Biochemist: What is the target, and where does the binder sit?

Structural biologist: It is an outer membrane beta-barrel domain protein from Hymenobacter. The site combines aromatic-rich loops, short helical stretches and strands bearing both hydrophobic and charged side chains.

Biochemist: The target sequence is: MKFSAFLLGTALALPLAAAQTSPNKSYVGLNAGASFALGDFGKADYFNNQAGFAKTGLHVALDGAHFFGGGIVGLAGQVAFTDNGRLTAKDLTDQFGPGFTDGFGVAESTLRSDKRYRRLTAMVGPTFMFGGDKLKLEVRGLVGLVHSLGTPTVTVQLEDNDQTLLTQYSSTSTVFGYQAGLGLHYALTPALGVVLRGDYLGASDLSIDNANRTNNAGRLQTKQPVTALNTSLGLTFAFGK

The starting minibinder, of 78 residues, is: MLKITNKEFKKKLKEQAEKGENLNFLPQLILTLFAEVLGLPVDDDGSETLARLKDGDTVIIEMVYDKENDEAKIKVKR

Predicted starting complex, target first:
């Protein structure tokens, strides 16, 4: 869908939906669920430079919105913690097929991995909420920062002398990101509700430092795309008006 | 097991380089193992290593998962 078609569709739909929507209170919410790694971020491919080997993992978010004049248009914010799993030695060996043939090898080495994909996000943006008193649909677009708390580390060492051949370090970079999300809200009481959310996350590539025997960390970098579908169930607490 | 010829490896890396992409860890590991087995220098981005690889150069990379220690054991053969 082209960006211009989205803007045109929104401009035509908003007046009709506003006329049919009951007043929207401000809310804060606490959400928990799963993050599904998408695209290259989730790929396990030894020749794909962008393959991240990221997995499905944990997503926890604190969010909220204020709706201007109780109408359908509001401003939303979110902070979230997401874990997309660990790159294991097994994940890497699965790319290489069956075990050893007979005989001795050269450059016999051991590969070890540690740490996980973990990130914090902090984002704000417009939100739109439509529907009656009991059931409402929220559509939001958020932009902001994606901060890596860590990415998997991998080291390869020669067995003869424990010399390190190659290291991939954990990243703590901060990049720009965005979300596009849907939320289905159900009111349990006037103040308490539940929400089912699906949020698409995209970001600029994370920088990940590598080092080999001749290069320090910071000279060798890979760029890791991060895209995910974050699904969650949350509790909302409505207030104001 | 993975048997890699220089011609195939150079071709794949050229395709990635034409997209303007940096090498990820696993392609870098493969290049490093080529260099180690063949006695080639290891440089910043691997371009000098690749330039010195000959068409007849071949390595076999074997990797076995060690469940007890959560490690991969690597053997490289020429």
């Amino acid at each position: 869908m082209k960006f211009s078609a989205f803007l045109l569709g929104t401009a035509l739909a908003l007046p009709l939906a506003a006329a049919q929507t009951s007043p929207n209170k401000s809310y804060v919410g606490l959400n928990a669920g799963a993050s599904f790694a998408l695209g290259d971020f989730g790929k396990a491919d030894y020749f794909n430079n962008q393959a991240g080997f990221a997995k499905t993992g944990l997503h926890v978010a604190l969010d909220g919105a204020h709706f201007f004049g109780g109408g359908i248009v509001g401003l939303a914010g979110q902070v979230a913690f997401t874990d997309n799993g660990r790159l294991t030695a097994k994940d890497l060996t699965d790319q290489f097929g069956p075990g050893f043939t007979d005989g001795f090898g050269v450059a016999e080495s051991t590969l070890r991995s540690d740490k996980r994909y973990r990130r914090l996000t902090a984002m704000v943006g417009p939100t739109f909420m439509f529907g009656g008193d009991k059931l409402k649909l929220e559509v939001r677009g958020l932009v902001g920062l994606v901060h890596s708390l860590g990415t998997p580390t991998v080291t390869v060492q020669l067995e003869d002398n424990d010399q390190t051949l190659l290291t991939q370090y954990s990243s703590t970079s901060t990049v720009f990101g965005y979300q596009a999300g849907l939320g289905l809200h159900y009111a349990l009481t006037p103040a308490l509700g539940v929400v089912l959310r699906g949020d698409y996350l995209g970001a600029s590539d994370l920088s990940i430092d590598n080092a080999n025997r001749t290069n320090n960390a910071g000279r060798l970098q890979t760029k890791q795309p991060v895209t995910a579908l974050n699904t969650s169930l949350g509790l909302t607490f409505a207030f104001g008006k | 097991m993975l048997k890699i010829t220089n011609k195939e490896f150079k071709k794949k890396l050229k395709e990635q380089a034409e997209k303007g992409e940096n090498l990820n860890f696993l392609p870098q590991l493969i290049l490093t193992l080529f260099a180690e087995v063949l006695g080639l220098p290891v440089d910043d981005d691997g371009s000098e290593t690749l330039a010195r690889l000959k068409d007849g150069d071949t390595v076999i990379i074997e990797m076995v998962y060690d469940k007890e220690n959560d490690e991969a054991k690597i053997k490289v053969k020429r």

Structural biologist: All structures and outcomes here are inferred from computational predictions, and none is measured.

Biochemist: Each step builds on the best design so far. How does L2Y+M63Y+K73R affect the favourability of binding?

Structural biologist: It is predicted to go down. On the binder's first two strands, both tyrosines keep their predecessors' packing, including against target Phe96, and add hydrogen bonds. On strand 3, Arg73 keeps the salt bridge to target Glu159 but loses Phe100 and Thr110. Some backbone hydrogen bonds also disappear, so the bulkier residues may disturb the fit.

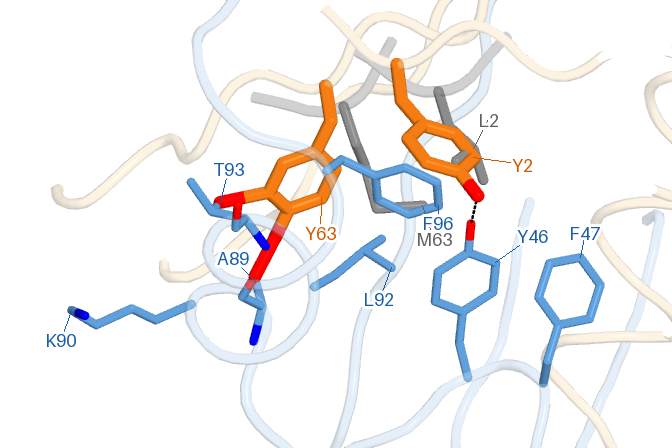
M63Y and L2Y near target Tyr46, Thr93 and Phe96, with old side chains gray, new ones orange and target residues blue. Here and below, any dashes link polar atoms that lie close in one sampled model; the text goes by what most predictions agree on, which may be fewer bonds.

Biochemist: Does N22M+V76L make the binder stick better?

Structural biologist: No, predicted binding is worse. Met22, in a binder loop, reaches target Leu220 but cannot make asparagine's side-chain hydrogen bond to the Gln221 backbone. On strand 3, Leu76 loses valine's backbone pairing with target Val106. Either loss could matter.

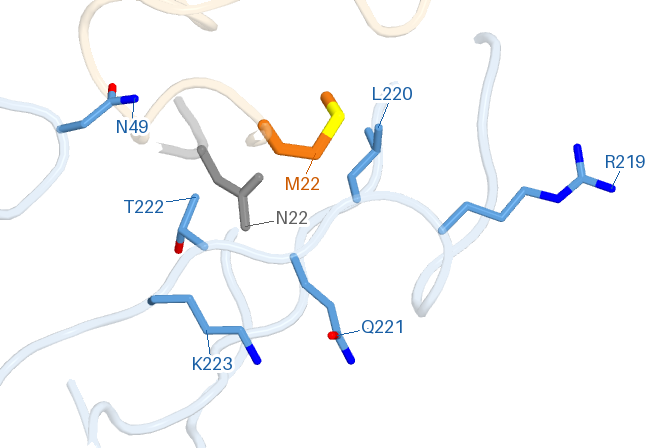
N22M beside target Asn49, Leu220 and Gln221.

Biochemist: Does E36K+K77Y impair binding?

Structural biologist: No, predicted binding stays about the same, and the starting design is kept. Reversing the charge at binder position 36, in helix 2, removes a salt bridge to target Arg213. Binder Tyr77 trades a hydrogen bond to the target's Asp102 backbone for packing against Thr101, Phe104 and Gly105. The effects may cancel, or both may be small.

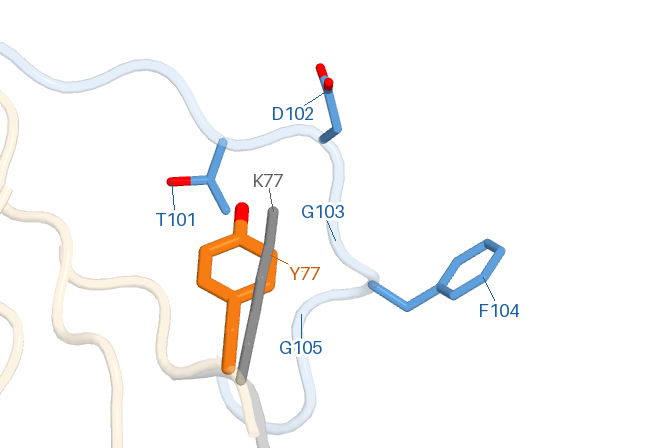
K77Y beside target Thr101, Phe104 and Gly105.

Biochemist: Would you call N24Y+E36I better, worse or a tie?

Structural biologist: Worse, by prediction. The binder's loop residue Asn24 hydrogen-bonds to the target backbone at Asn49 and Ala51, whereas tyrosine shifts toward Phe47. Binder Ile36 gains hydrophobic contacts but gives up target Arg213. The added packing apparently fails to replace those polar links.

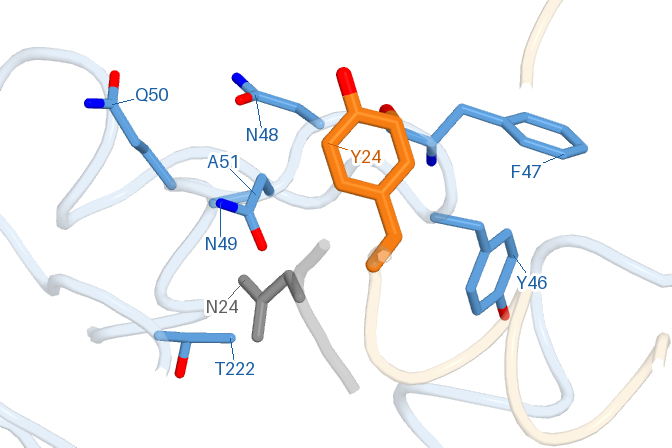
N24Y beside target Phe47, Asn48 and Asn49.

Biochemist: Where does Q16P+L26Y+V64K land relative to the best design so far?

Structural biologist: Above it in predicted binding, so all three substitutions are carried forward. In helix 2, Tyr26 keeps leucine's contacts with target Tyr46 and Leu92 and adds Phe53. Pro16, in helix 1, loses a hydrogen bond to the target's Phe47 backbone but still touches Asn49, while Lys64 on strand 2 stays against target Phe100. A ring settling among aromatic neighbours is a plausible explanation, though this step cannot isolate it.

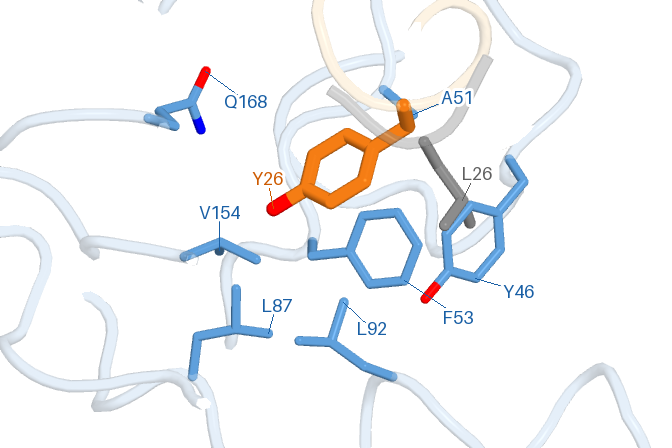
L26Y among target Tyr46, Phe53 and Leu92.

Biochemist: What happens to the favourability of binding with F25L+E62M+I74L?

Structural biologist: It falls sharply in the prediction. Phe25, in binder helix 2, spans target Val154, Leu166, Thr167, Gln168 and Asn210; the smaller leucine misses Thr167 and Asn210. On strand 2, Met62 cannot make glutamate's hydrogen bonds to target Thr101. On strand 3, Leu74 loses packing with target Leu111 and backbone pairing with Glu108. Several patches suffer together.

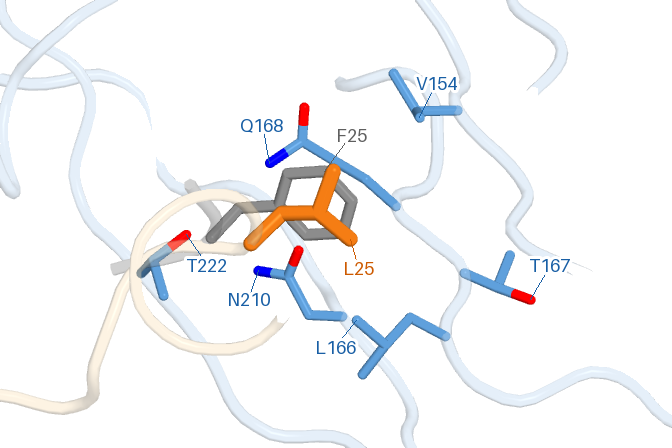
F25L beside target Val154, Leu166 and Gln168.

Biochemist: Does L2Y+F25L+E71S give a tighter complex?

Structural biologist: No, it is expected to bind more weakly. Binder Tyr2 touches the same residues as leucine, and Leu25 again covers less than phenylalanine. Ser71, on strand 3, is short and neutral, losing glutamate's packing and its salt bridge with target Arg112.

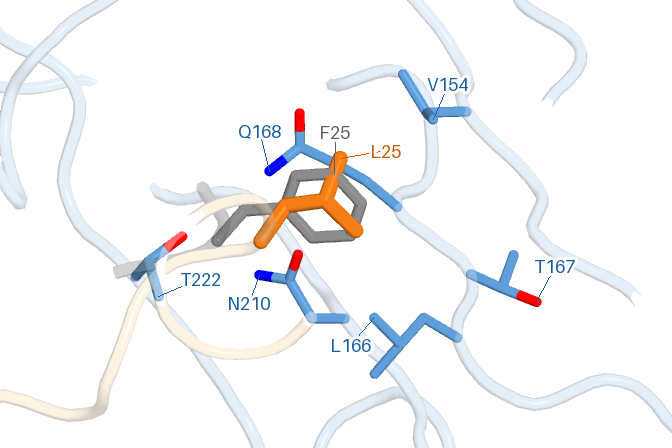
F25L with target Leu166, Thr167 and Asn210.

Biochemist: Is binding impaired by I4V+M63V+E71M?

Structural biologist: Yes, severely, according to the prediction. On the binder's strands, Val4 still meets target Phe47, and Val63 keeps target Thr93 and Phe96 while adding Leu92. Binder Met71 preserves packing but cannot pair with the charge of target Arg112. That may contribute, although these contacts hardly explain so large a drop.

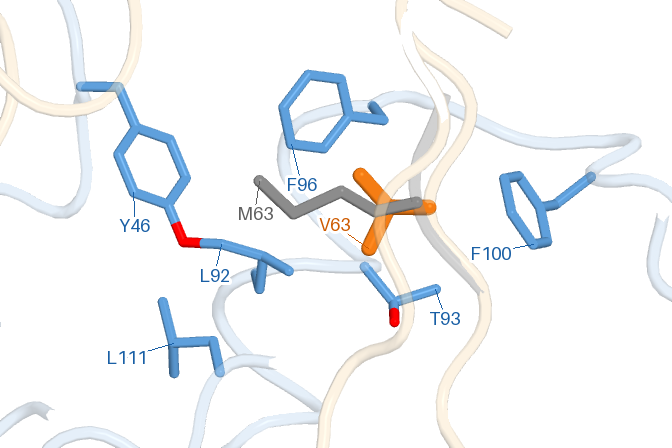
M63V near target Leu92, Thr93 and Phe96.

Biochemist: Better, worse or a tie for P27L+D44E?

Structural biologist: Better in predicted binding, and both substitutions are kept. In helix 2, Pro27 touches target Tyr46 and Asn49, while leucine lies against Phe47 and Asn49. In a binder loop, Glu44 exchanges aspartate's hydrogen bond to target Asn215 for a backbone hydrogen bond to Asn212 and contact with Ala217. Leucine may cover the aromatic ring better, or the loop may sit more comfortably.

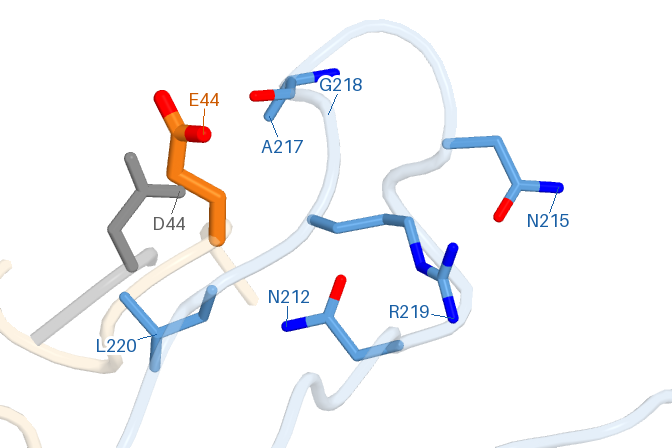
D44E near target Asn212, Asn215 and Ala217.

Biochemist: Where does E36M+E62Q stand against that design?

Structural biologist: Below it, as modelled. Binder Met36 adds contacts with target Ala107 and Leu158 but forfeits the Arg213 salt bridge. Binder Gln62 retains the hydrogen bonds to target Thr101 yet loses Phe104. Each removes a negative charge, and their effects cannot be separated here.

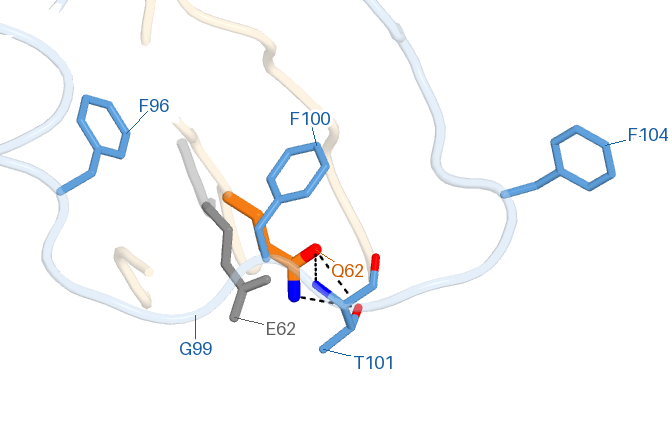
E62Q beside target Phe100, Thr101 and Phe104.

Biochemist: Does V37A+E62Q help the binder hold on?

Structural biologist: No, computed binding weakens. Position 37 in helix 2 only grazes target Val106 with either side chain. Binder Gln62 again loses target Phe104, and here also the hydrogen bond to Thr101's side chain. That points toward position 62, though alanine could alter the binder's own packing.

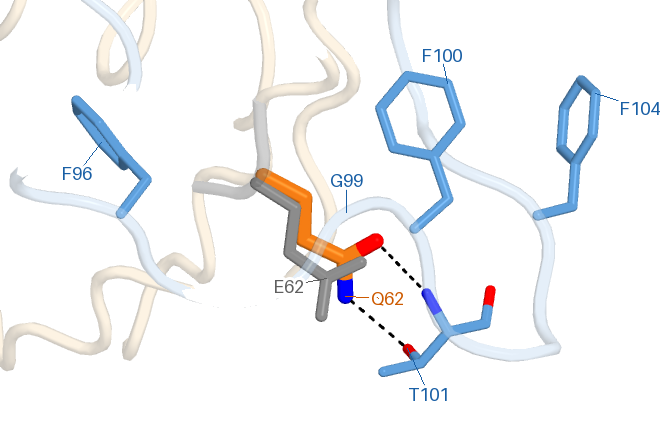
E62Q with target Gly99, Thr101 and Phe104.

Biochemist: Does Q28R+L29Y harm binding?

Structural biologist: Yes, the predicted loss is large. Both sit in helix 2. Arg28 leaves target Leu166 for Asn210 and Leu220, while Tyr29 keeps target Val156, adds Leu111 and Leu166, and hydrogen-bonds to Ser109. These gains do not explain the result. Binder Val42 and Ala72 lose contacts, so perhaps the extra bulk displaces other parts of the interface.

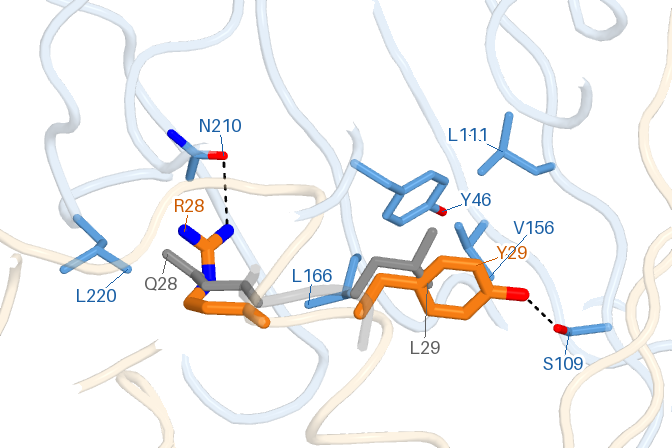
L29Y and Q28R near target Ser109, Val156 and Asn210.

Biochemist: How would you tag F25L+D70N+E71D: better, worse or tie?

Structural biologist: Far worse, in the prediction. Binder Leu25 loses target Leu166 and Thr167. On strand 3, neutral Asn70 gives up the salt bridge to target Arg86, while the shorter Asp71 keeps its bridge to target Arg112 but no longer packs against it. Lost coverage and lost charge pairing may both count.

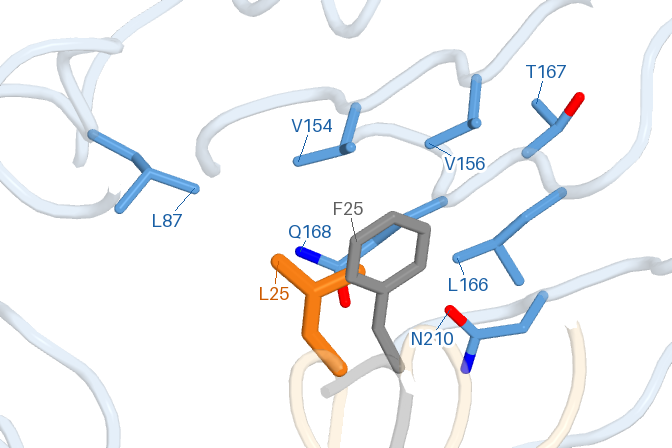
F25L among target Val154, Leu166 and Thr167.

Biochemist: Where does E36M+L53F+E62Q fall relative to the best design so far?

Structural biologist: Below it in predicted binding. The binder's loop position 53 makes no consistent target contact before or after. Its Met36 and Gln62 again lose target Arg213 and Phe104 respectively, and adding phenylalanine does not rescue that pair.

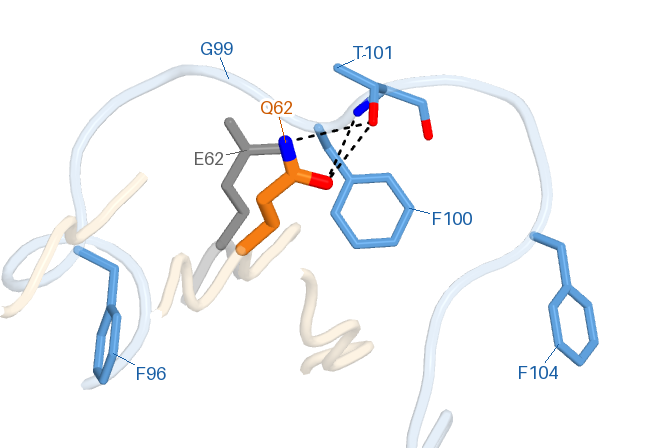
E62Q near target Phe96, Phe100 and Phe104.

Biochemist: How does Y26F+L27Q+E36M change the favourability of binding?

Structural biologist: It is computed to drop steeply. Binder Phe26 keeps tyrosine's packing partners and adds target Leu87. Binder Gln27 hydrogen-bonds to the target's Phe47 backbone but loses Asn49, and binder Met36 again lacks the salt bridge. The binder's Leu2 and Ile4 also leave target Phe47, suggesting that the hydrophobic cluster around that ring is disturbed.

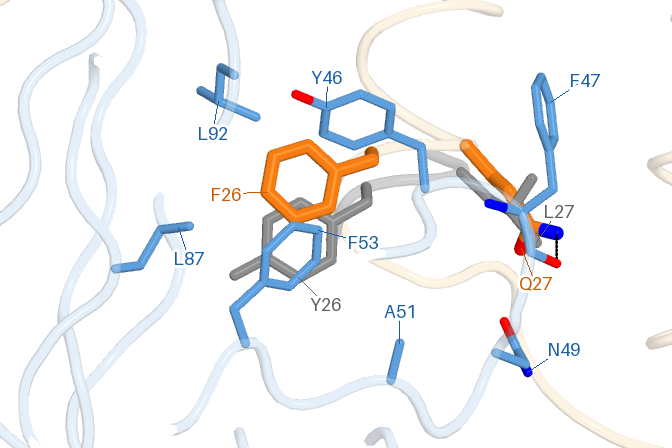
Y26F and L27Q near target Tyr46, Phe47 and Phe53.

Biochemist: Does the binder stick better with N22R+L29E?

Structural biologist: No, predicted binding is much worse. Binder Arg22 moves its side-chain hydrogen bond from the target's Gln221 backbone to that of Arg219. Binder Glu29 hydrogen-bonds to target Tyr46 and Ser109, but puts a charge beside Val156 and Leu166, where leucine is a natural fit. Stripping water from that carboxylate may cost more than the bonds return.

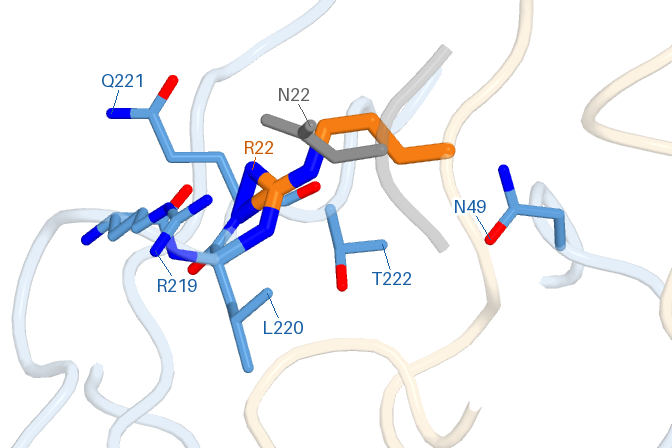
N22R beside target Arg219, Leu220 and Gln221.

Biochemist: Does L2M+L29V weaken binding?

Structural biologist: Yes, greatly, as modelled. Binder Met2 keeps target Phe47 and Phe96 and adds Gln95; binder Val29 keeps target Val156 and adds Leu166. Those contacts offer no clear cause. Valine suits helices less well than leucine, which might explain why the binder's nearby Leu27 and Ile30 lose contacts.

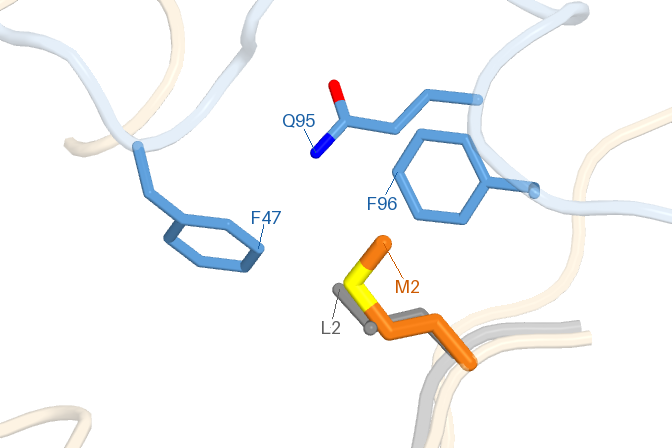
L2M beside target Phe47, Gln95 and Phe96.

Biochemist: Is N22T+D70Y better, worse or a tie?

Structural biologist: It is predicted to be far worse. Binder Asn22 contacts target Asn49, Leu220 and Gln221, and binder Asp70 forms a salt bridge with target Arg86 that tyrosine cannot reproduce. The variant cannot be placed reliably on the target, however, so its new contacts are unknown.

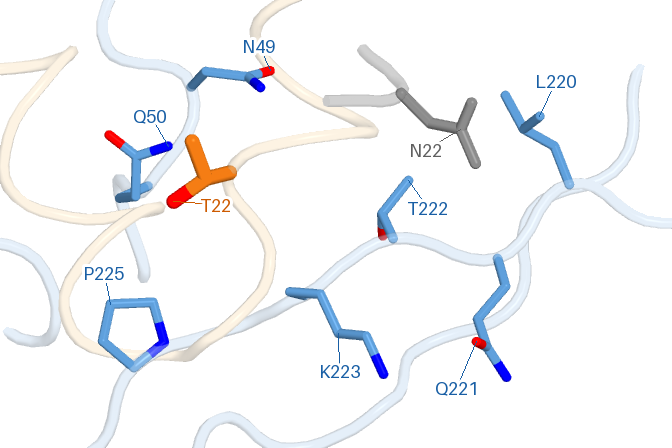
N22T, overlaid on the earlier design's pose, near target Asn49, Leu220 and Gln221.

Biochemist: Which design is best overall?

Structural biologist: The one carrying Q16P+L26Y+P27L+D44E+V64K. Its predicted binding is far better than the starting design's, and its interface is modelled confidently.

Its sequence is: MLKITNKEFKKKLKEPAEKGENLNFYLQLILTLFAEVLGLPVDEDGSETLARLKDGDTVIIEMKYDKENDEAKIKVKR

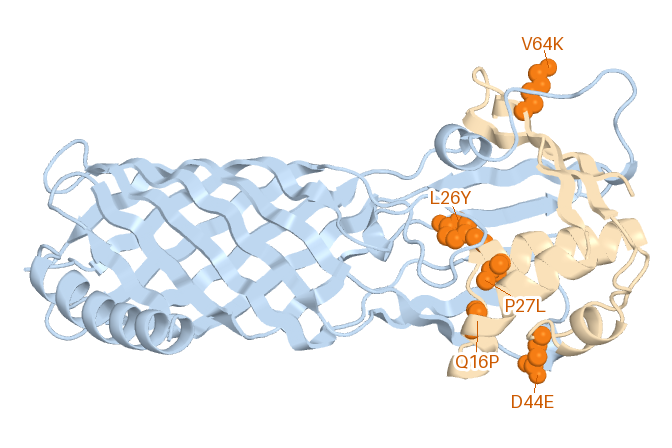
The whole final complex, with the target pale blue, the binder pale orange and side chains that differ from the start as orange spheres.

Biochemist: So what does this target want from a binder?

Structural biologist: The predictions favour a helix with aromatic residues at binder positions 25 and 26 and leucines at 27 and 29. Phe25 and Leu29 cover the target strands around Val154, Val156 and Leu166, while binder Tyr26 and Leu27 meet target Tyr46, Phe47 and Phe53. Alongside, binder strand 3 pairs with the target backbone, its Asp70 and Glu71 facing target Arg86 and Arg112. The predictions also favour the binder's hydrogen-bonding Asn22 and Asn24, its Glu62 against target Thr101, and its Glu44 near target Asn212.

They argue against shrinking binder Phe25, replacing Leu29, or neutralising positions 62, 70 and 71. Variants with a hydrophobic residue at 36 all fare worse, although the one with lysine ties, so that salt bridge may be dispensable. Because the substitutions come in groups, each preference is an inference. Above all, the predictions discourage gaining side-chain contacts at the expense of backbone pairing or the packing around target Phe47.